Scientist: A phenylalanine sits beside a run of charged helix residues on this GNAT family acetyltransferase from Bacillaceae.
The target: MNYSTASLKGEDLVSCVELFRTIFQSAPWLESWSVPAVEERLRDLMNTPKSFGLALYAEGKMIGFTIGNSRRTSGGWNFYIAEFCIDNRLQGRGAGSFLMRSLEEFLEEKGVSSINLLTSHAGDAADFYIKNGFVEKENRIVMVKQT
The starting antibody Fv: VH: QVQLQQSDAELVKPGASVKISCKASGYDFSSKFYHWAKQKPEQGLEWIGYIDAYSGITKYNEKFKGKATLTADKSSSTAYMQLNSLTSEDSAVYFCKRGNVLHWGQGTTLTVSS VL: DIQMTQSPASLSVSVGETVTITCRASENIQIWLAWYQQKQGKSPQLLVYAASTLKDGVPSRFSGSGSGTQYSLKINSLQSEDFGSYYCQHYTSPPVTFGGGTRLEIK

Colleague: That is target Phe98. Every structure and outcome here is predicted, not measured. HC and LC mark the antibody's heavy and light chains, each numbered sequentially.

Scientist: Tell me what HC I57A/V101A with LC S93K does to affinity.

Colleague: Lowers it sharply, by prediction. HC Ile57 packs against target Tyr3 and Phe98, HC Val101 against target Glu109, and LC Ser93 against target Ser7. The candidate has no reliable pose; the alanines may leave gaps.

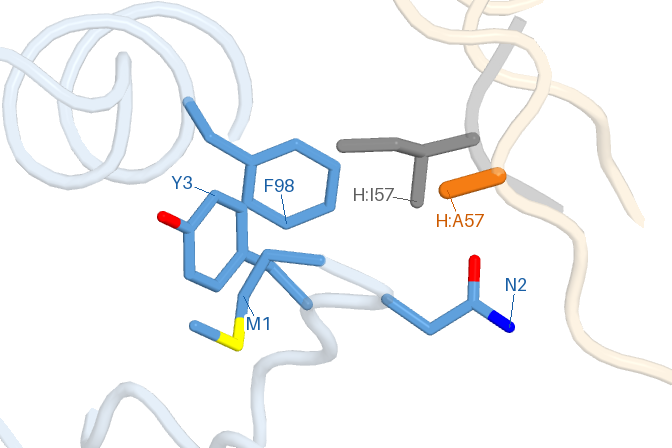
HC I57A near target Tyr3 and Phe98, with the old side chain gray, the new orange and target residues blue. Dashes in these pictures mark polar contacts in a single prediction; the discussion ignores those that don't recur across predictions.

Scientist: Does HC K32T with LC W32L/S93I hurt binding?

Colleague: Yes, badly, in the prediction. No convincing complex emerges. Threonine cannot reproduce HC Lys32's salt bridge to target Glu108, and leucine offers target Lys110 less surface than LC Trp32. Either might matter.

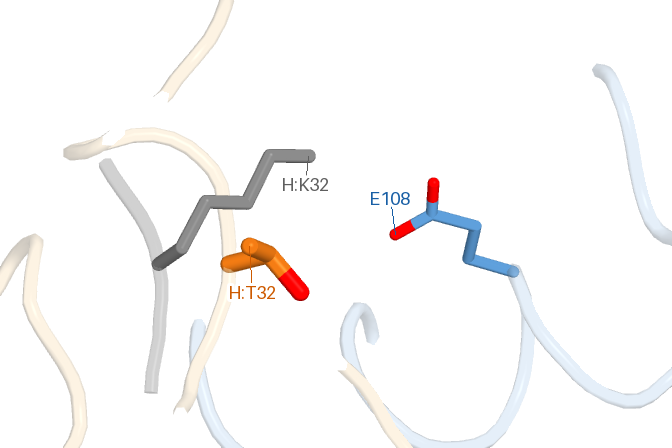
HC K32T overlaid on the template's pose, by target Glu108.

Scientist: Is HC F33H/R98V/G99L tolerated without loss of affinity?

Colleague: No, predicted affinity plunges, and placement becomes uncertain. HC Phe33 lies across target Phe98, Arg101, Ser102 and Glu105, while HC Arg98 pairs with target Glu108. The replacements sacrifice hydrophobic surface and charge, and leucine may crowd a spot where glycine grazes the helix.

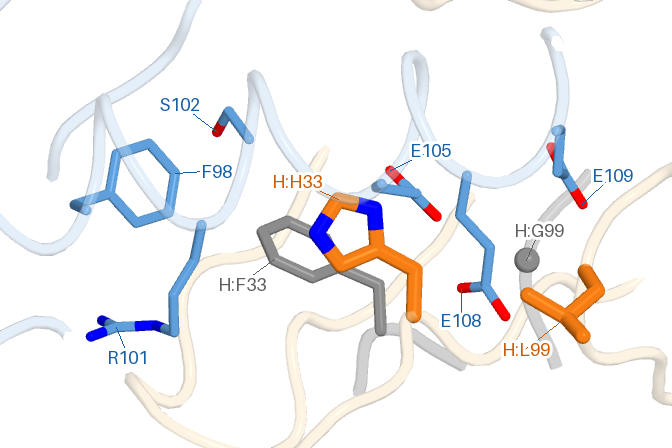
HC F33H/G99L overlaid on the template's pose, near target Phe98, Glu105 and Glu109.

Scientist: Is binding worse or better with HC Y54E/V101I and LC T92Q?

Colleague: Better, as modelled, so this becomes the template. LC Gln92 gains a backbone hydrogen bond to target Lys110, which threonine only brushed, and LC Pro94 picks up target Ala6. HC Ile101 keeps valine's contacts. HC Glu54 still packs on target Arg101, whose charge may suit it, though no salt bridge appears. No replacement earns the credit alone.

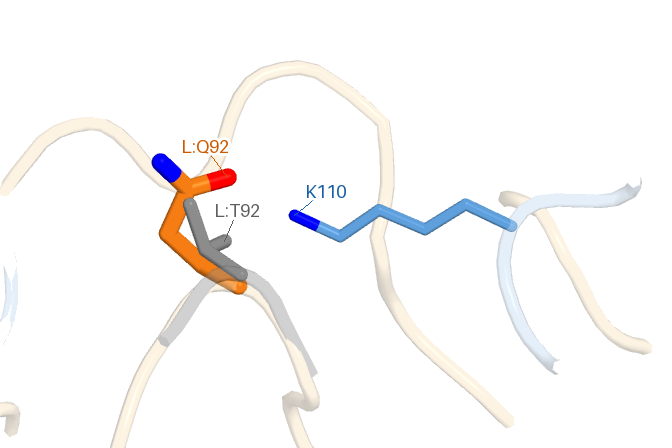
LC T92Q beside target Lys110.

Scientist: If we introduced HC Y50F/L102R with LC Q92S, should we expect improvement?

Colleague: No, expect a steep decline. HC Phe50 still meets target Phe98, and LC Ser92 keeps the backbone bond. But HC Leu102 rests on target Glu108 and Glu109, whereas arginine merely skims Glu109. Opposite charge apparently doesn't compensate for lost packing.

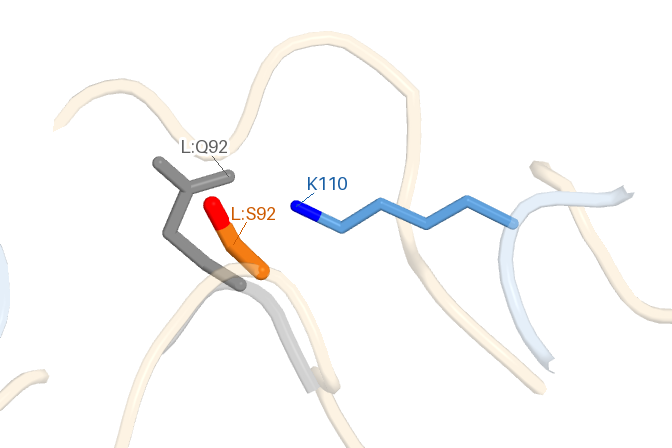
LC Q92S beside target Lys110.

Scientist: What does HC D28T/K59F with LC S52D do to affinity?

Colleague: Predicted affinity falls a long way. HC Phe59 packs on target Ser4 as lysine does, and the other positions make no lasting target contact before or after. The contacts don't explain this.

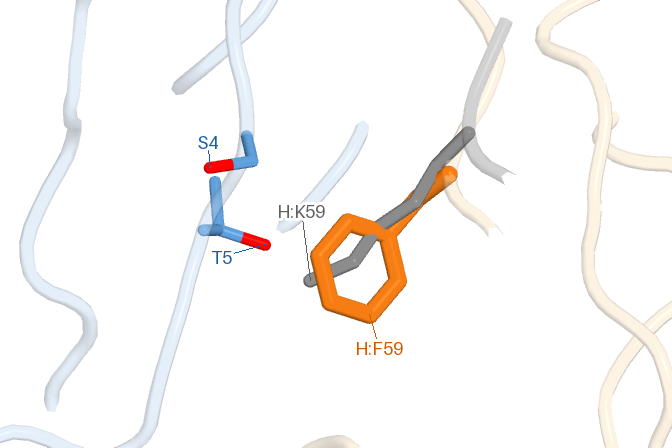
HC K59F near target Ser4 and Thr5.

Scientist: Does HC F33H/I101R/L102R hurt binding?

Colleague: Yes, heavily, says the prediction, leaving no trustworthy pose. HC Phe33's broad contact is disturbed again, and arginines displace two hydrophobic residues lying against target Glu109. They may simply fit poorly.

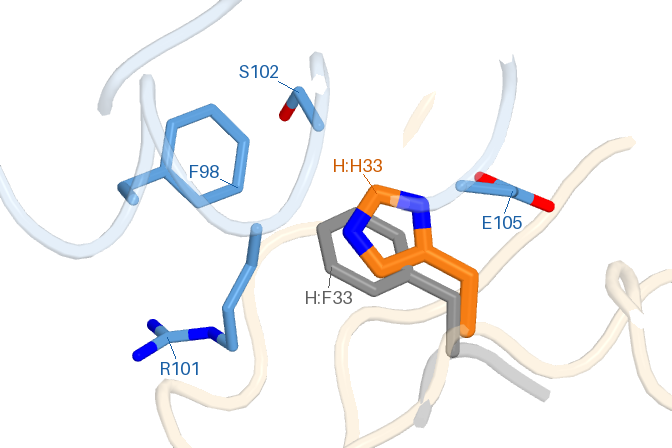
HC F33H near target Phe98, Arg101, Ser102 and Glu105.

Scientist: Is HC K59F with LC S52D/V96F tolerated?

Colleague: Yes, and predicted affinity even improves, making this the template. HC Phe59 stays on target Ser4 and LC Asp52 stays clear, while LC Phe96 gives up valine's contact with target Phe106. LC Asn28 and Gln30 gain hydrogen bonds to target Lys9 and Leu8 respectively. HC His35 and Ile101 lose hydrogen bonds, and LC Trp32 leaves target Lys110.

The earlier candidate sharing two of these replacements had HC D28T instead of LC V96F, so that exchange separates the outcomes. Perhaps the bulkier ring reseats the light chain.

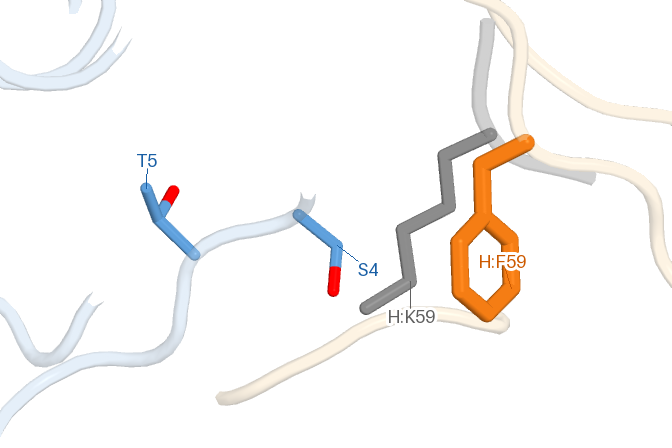
HC K59F beside target Ser4 and Thr5.

Scientist: Is binding worse or better with HC K32S/F33I/F59M?

Colleague: Far worse, as computed, with no dependable pose. Serine cannot salt-bridge target Glu108, and the rings against target Phe98 and Ser4 both go. Hydrophobicity alone may not substitute for a flat aromatic face.

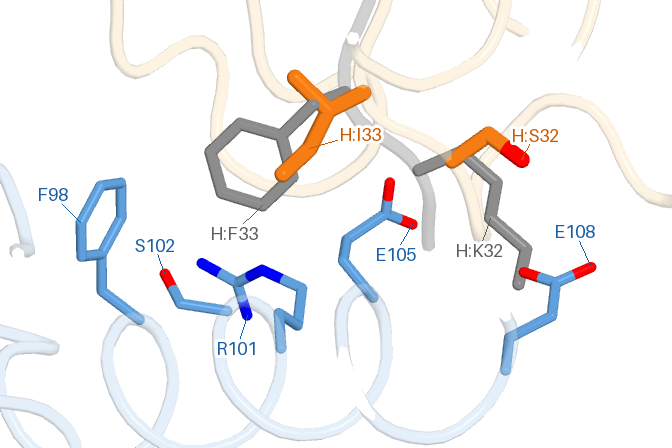
HC K32S/F33I overlaid on the template's pose, near target Phe98 and Glu108.

Scientist: Should we expect improvement from HC S31N/F33N with LC Q30A?

Colleague: No, expect a large decline and an unresolved pose. HC Ser31 hardly meets target Glu105, but asparagine probably covers Phe33's patch poorly, and alanine cannot make LC Gln30's hydrogen bond to the target Leu8 backbone.

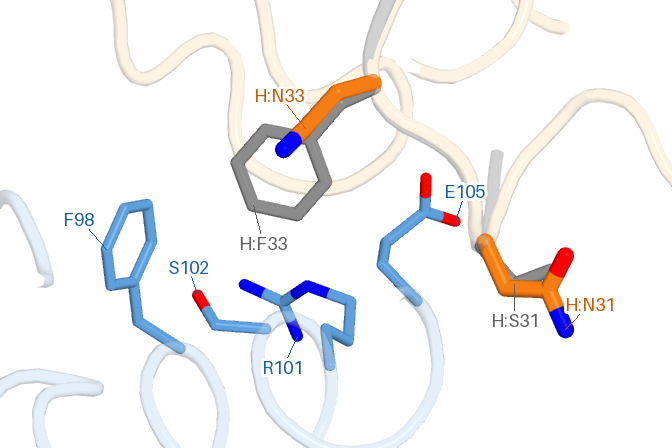
HC S31N/F33N overlaid on the template's pose, near target Phe98 and Glu105.

Scientist: Tell me what HC D52N/N100L with LC Q30S does to affinity.

Colleague: Cuts it severely in the model, which cannot place the antibody confidently. HC Asp52 loses the charge pairing it with target Arg101, leucine lacks HC Asn100's polar group for target Glu109, and serine shortens the reach toward target Leu8. Any of these could contribute.

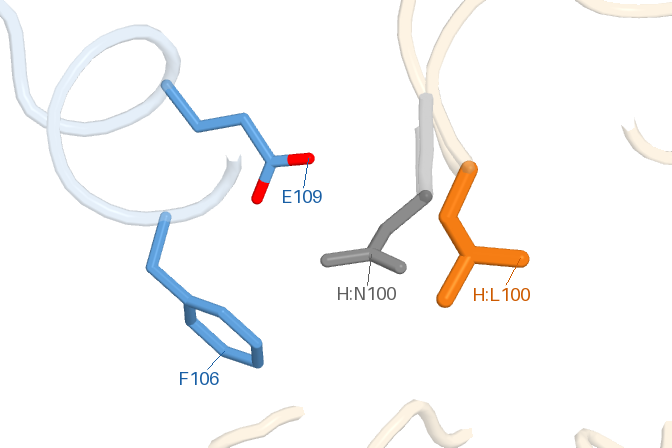
HC N100L overlaid on the template's pose, near target Phe106 and Glu109.

Scientist: Does HC Y50R/G99N with LC Y91N hurt binding?

Colleague: Yes, greatly, by prediction, and the pose changes. Both HC positions go from glancing contacts to polar bonds, Arg50 with target Glu105 and Asn99 with target Glu108. LC Asn91 trades tyrosine's packing on target Phe106 for Glu109 and Lys110. The new bonds seemingly don't repay the rearrangement.

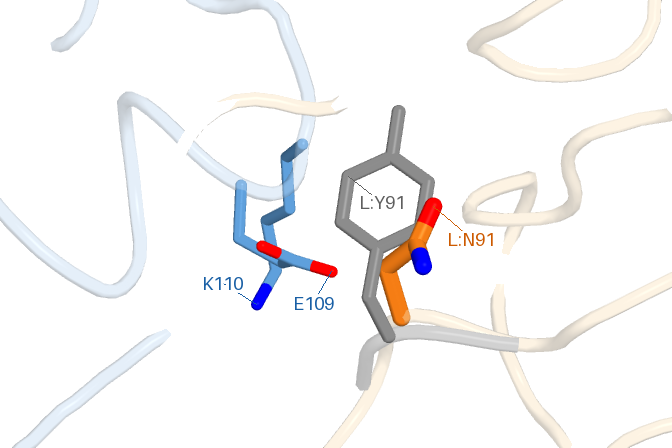
LC Y91N near target Glu109 and Lys110, with the template overlaid on the new pose.

Scientist: Is HC N100H with LC Q30S/Y49F tolerated?

Colleague: Yes, with a predicted gain, so we carry it forward as the template. HC His100 keeps asparagine's bonds to target Glu109, adds a backbone bond to Glu105, and packs on Glu105 and Phe106. A polar ring plausibly serves both purposes. HC His35 regains its bond to target Glu105, and LC Asn28 packs on target Lys9. LC Ser30 drops glutamine's contacts, so those appear dispensable here, while LC Phe49 remains peripheral.

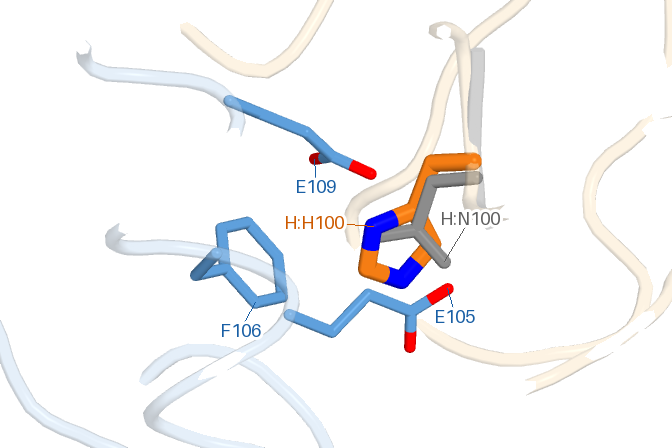
HC N100H among target Glu105, Phe106 and Glu109.

Scientist: Is binding worse or better with HC L102Y and LC W32F/Q92F?

Colleague: Much worse, as predicted. HC Tyr102 keeps target Glu109 but loses Glu108. LC Phe32 keeps target Phe52 and Phe106 but loses Ser7, and LC Phe92 retains backbone bonding to Ser7 without glutamine's side-chain bond. LC Asn28 and Tyr91 also let go of target Lys9 and Phe106, suggesting widespread loosening.

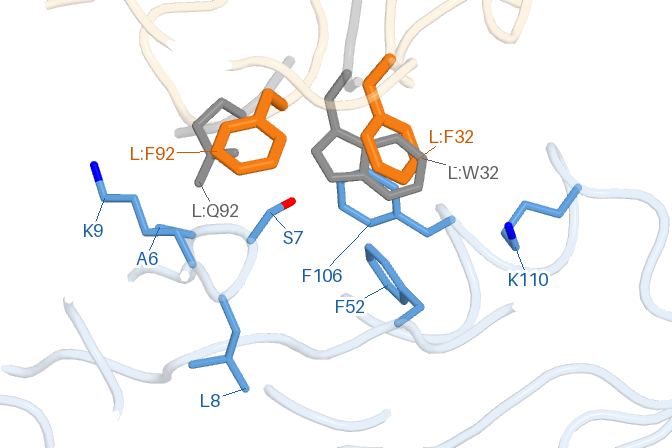
LC W32F/Q92F near target Ser7, Lys9, Phe52 and Phe106.

Scientist: Which design comes out best?

Colleague: The one with HC Y54E/K59F/N100H/V101I and LC Q30S/Y49F/S52D/T92Q/V96F. Its interface is confidently modelled, and its predicted binding far exceeds the start's.
Its sequences: VH: QVQLQQSDAELVKPGASVKISCKASGYDFSSKFYHWAKQKPEQGLEWIGYIDAESGITFYNEKFKGKATLTADKSSSTAYMQLNSLTSEDSAVYFCKRGHILHWGQGTTLTVSS VL: DIQMTQSPASLSVSVGETVTITCRASENISIWLAWYQQKQGKSPQLLVFAADTLKDGVPSRFSGSGSGTQYSLKINSLQSEDFGSYYCQHYQSPPFTFGGGTRLEIK

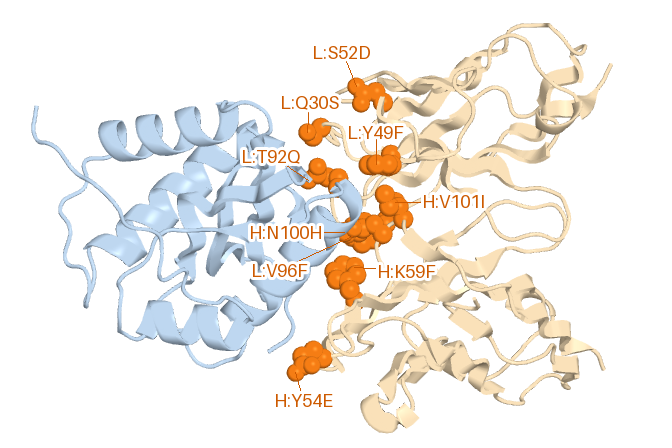
The final complex, with the target pale blue, the antibody pale orange and changed side chains as orange spheres.

Scientist: So what does this target want?

Colleague: The predictions favor aromatic HC Phe33 and hydrophobic Ile57 against target Phe98, acidic HC Asp52 at target Arg101, and basic HC Lys32 and Arg98 at target Glu108. Around target Glu105 and Glu109, they favor polar HC His35 and His100 beside aliphatic Ile101 and Leu102. LC Trp32 and Tyr91 cover target Phe106 with rings, while polar LC Gln92 and Asn28 hold target Ser7 and Lys9.

They disfavor replacing HC Phe33, removing those salt bridges, or putting arginine at HC 101 or 102 just because the helix is acidic. Since replacements always came in groups, each preference remains an inference.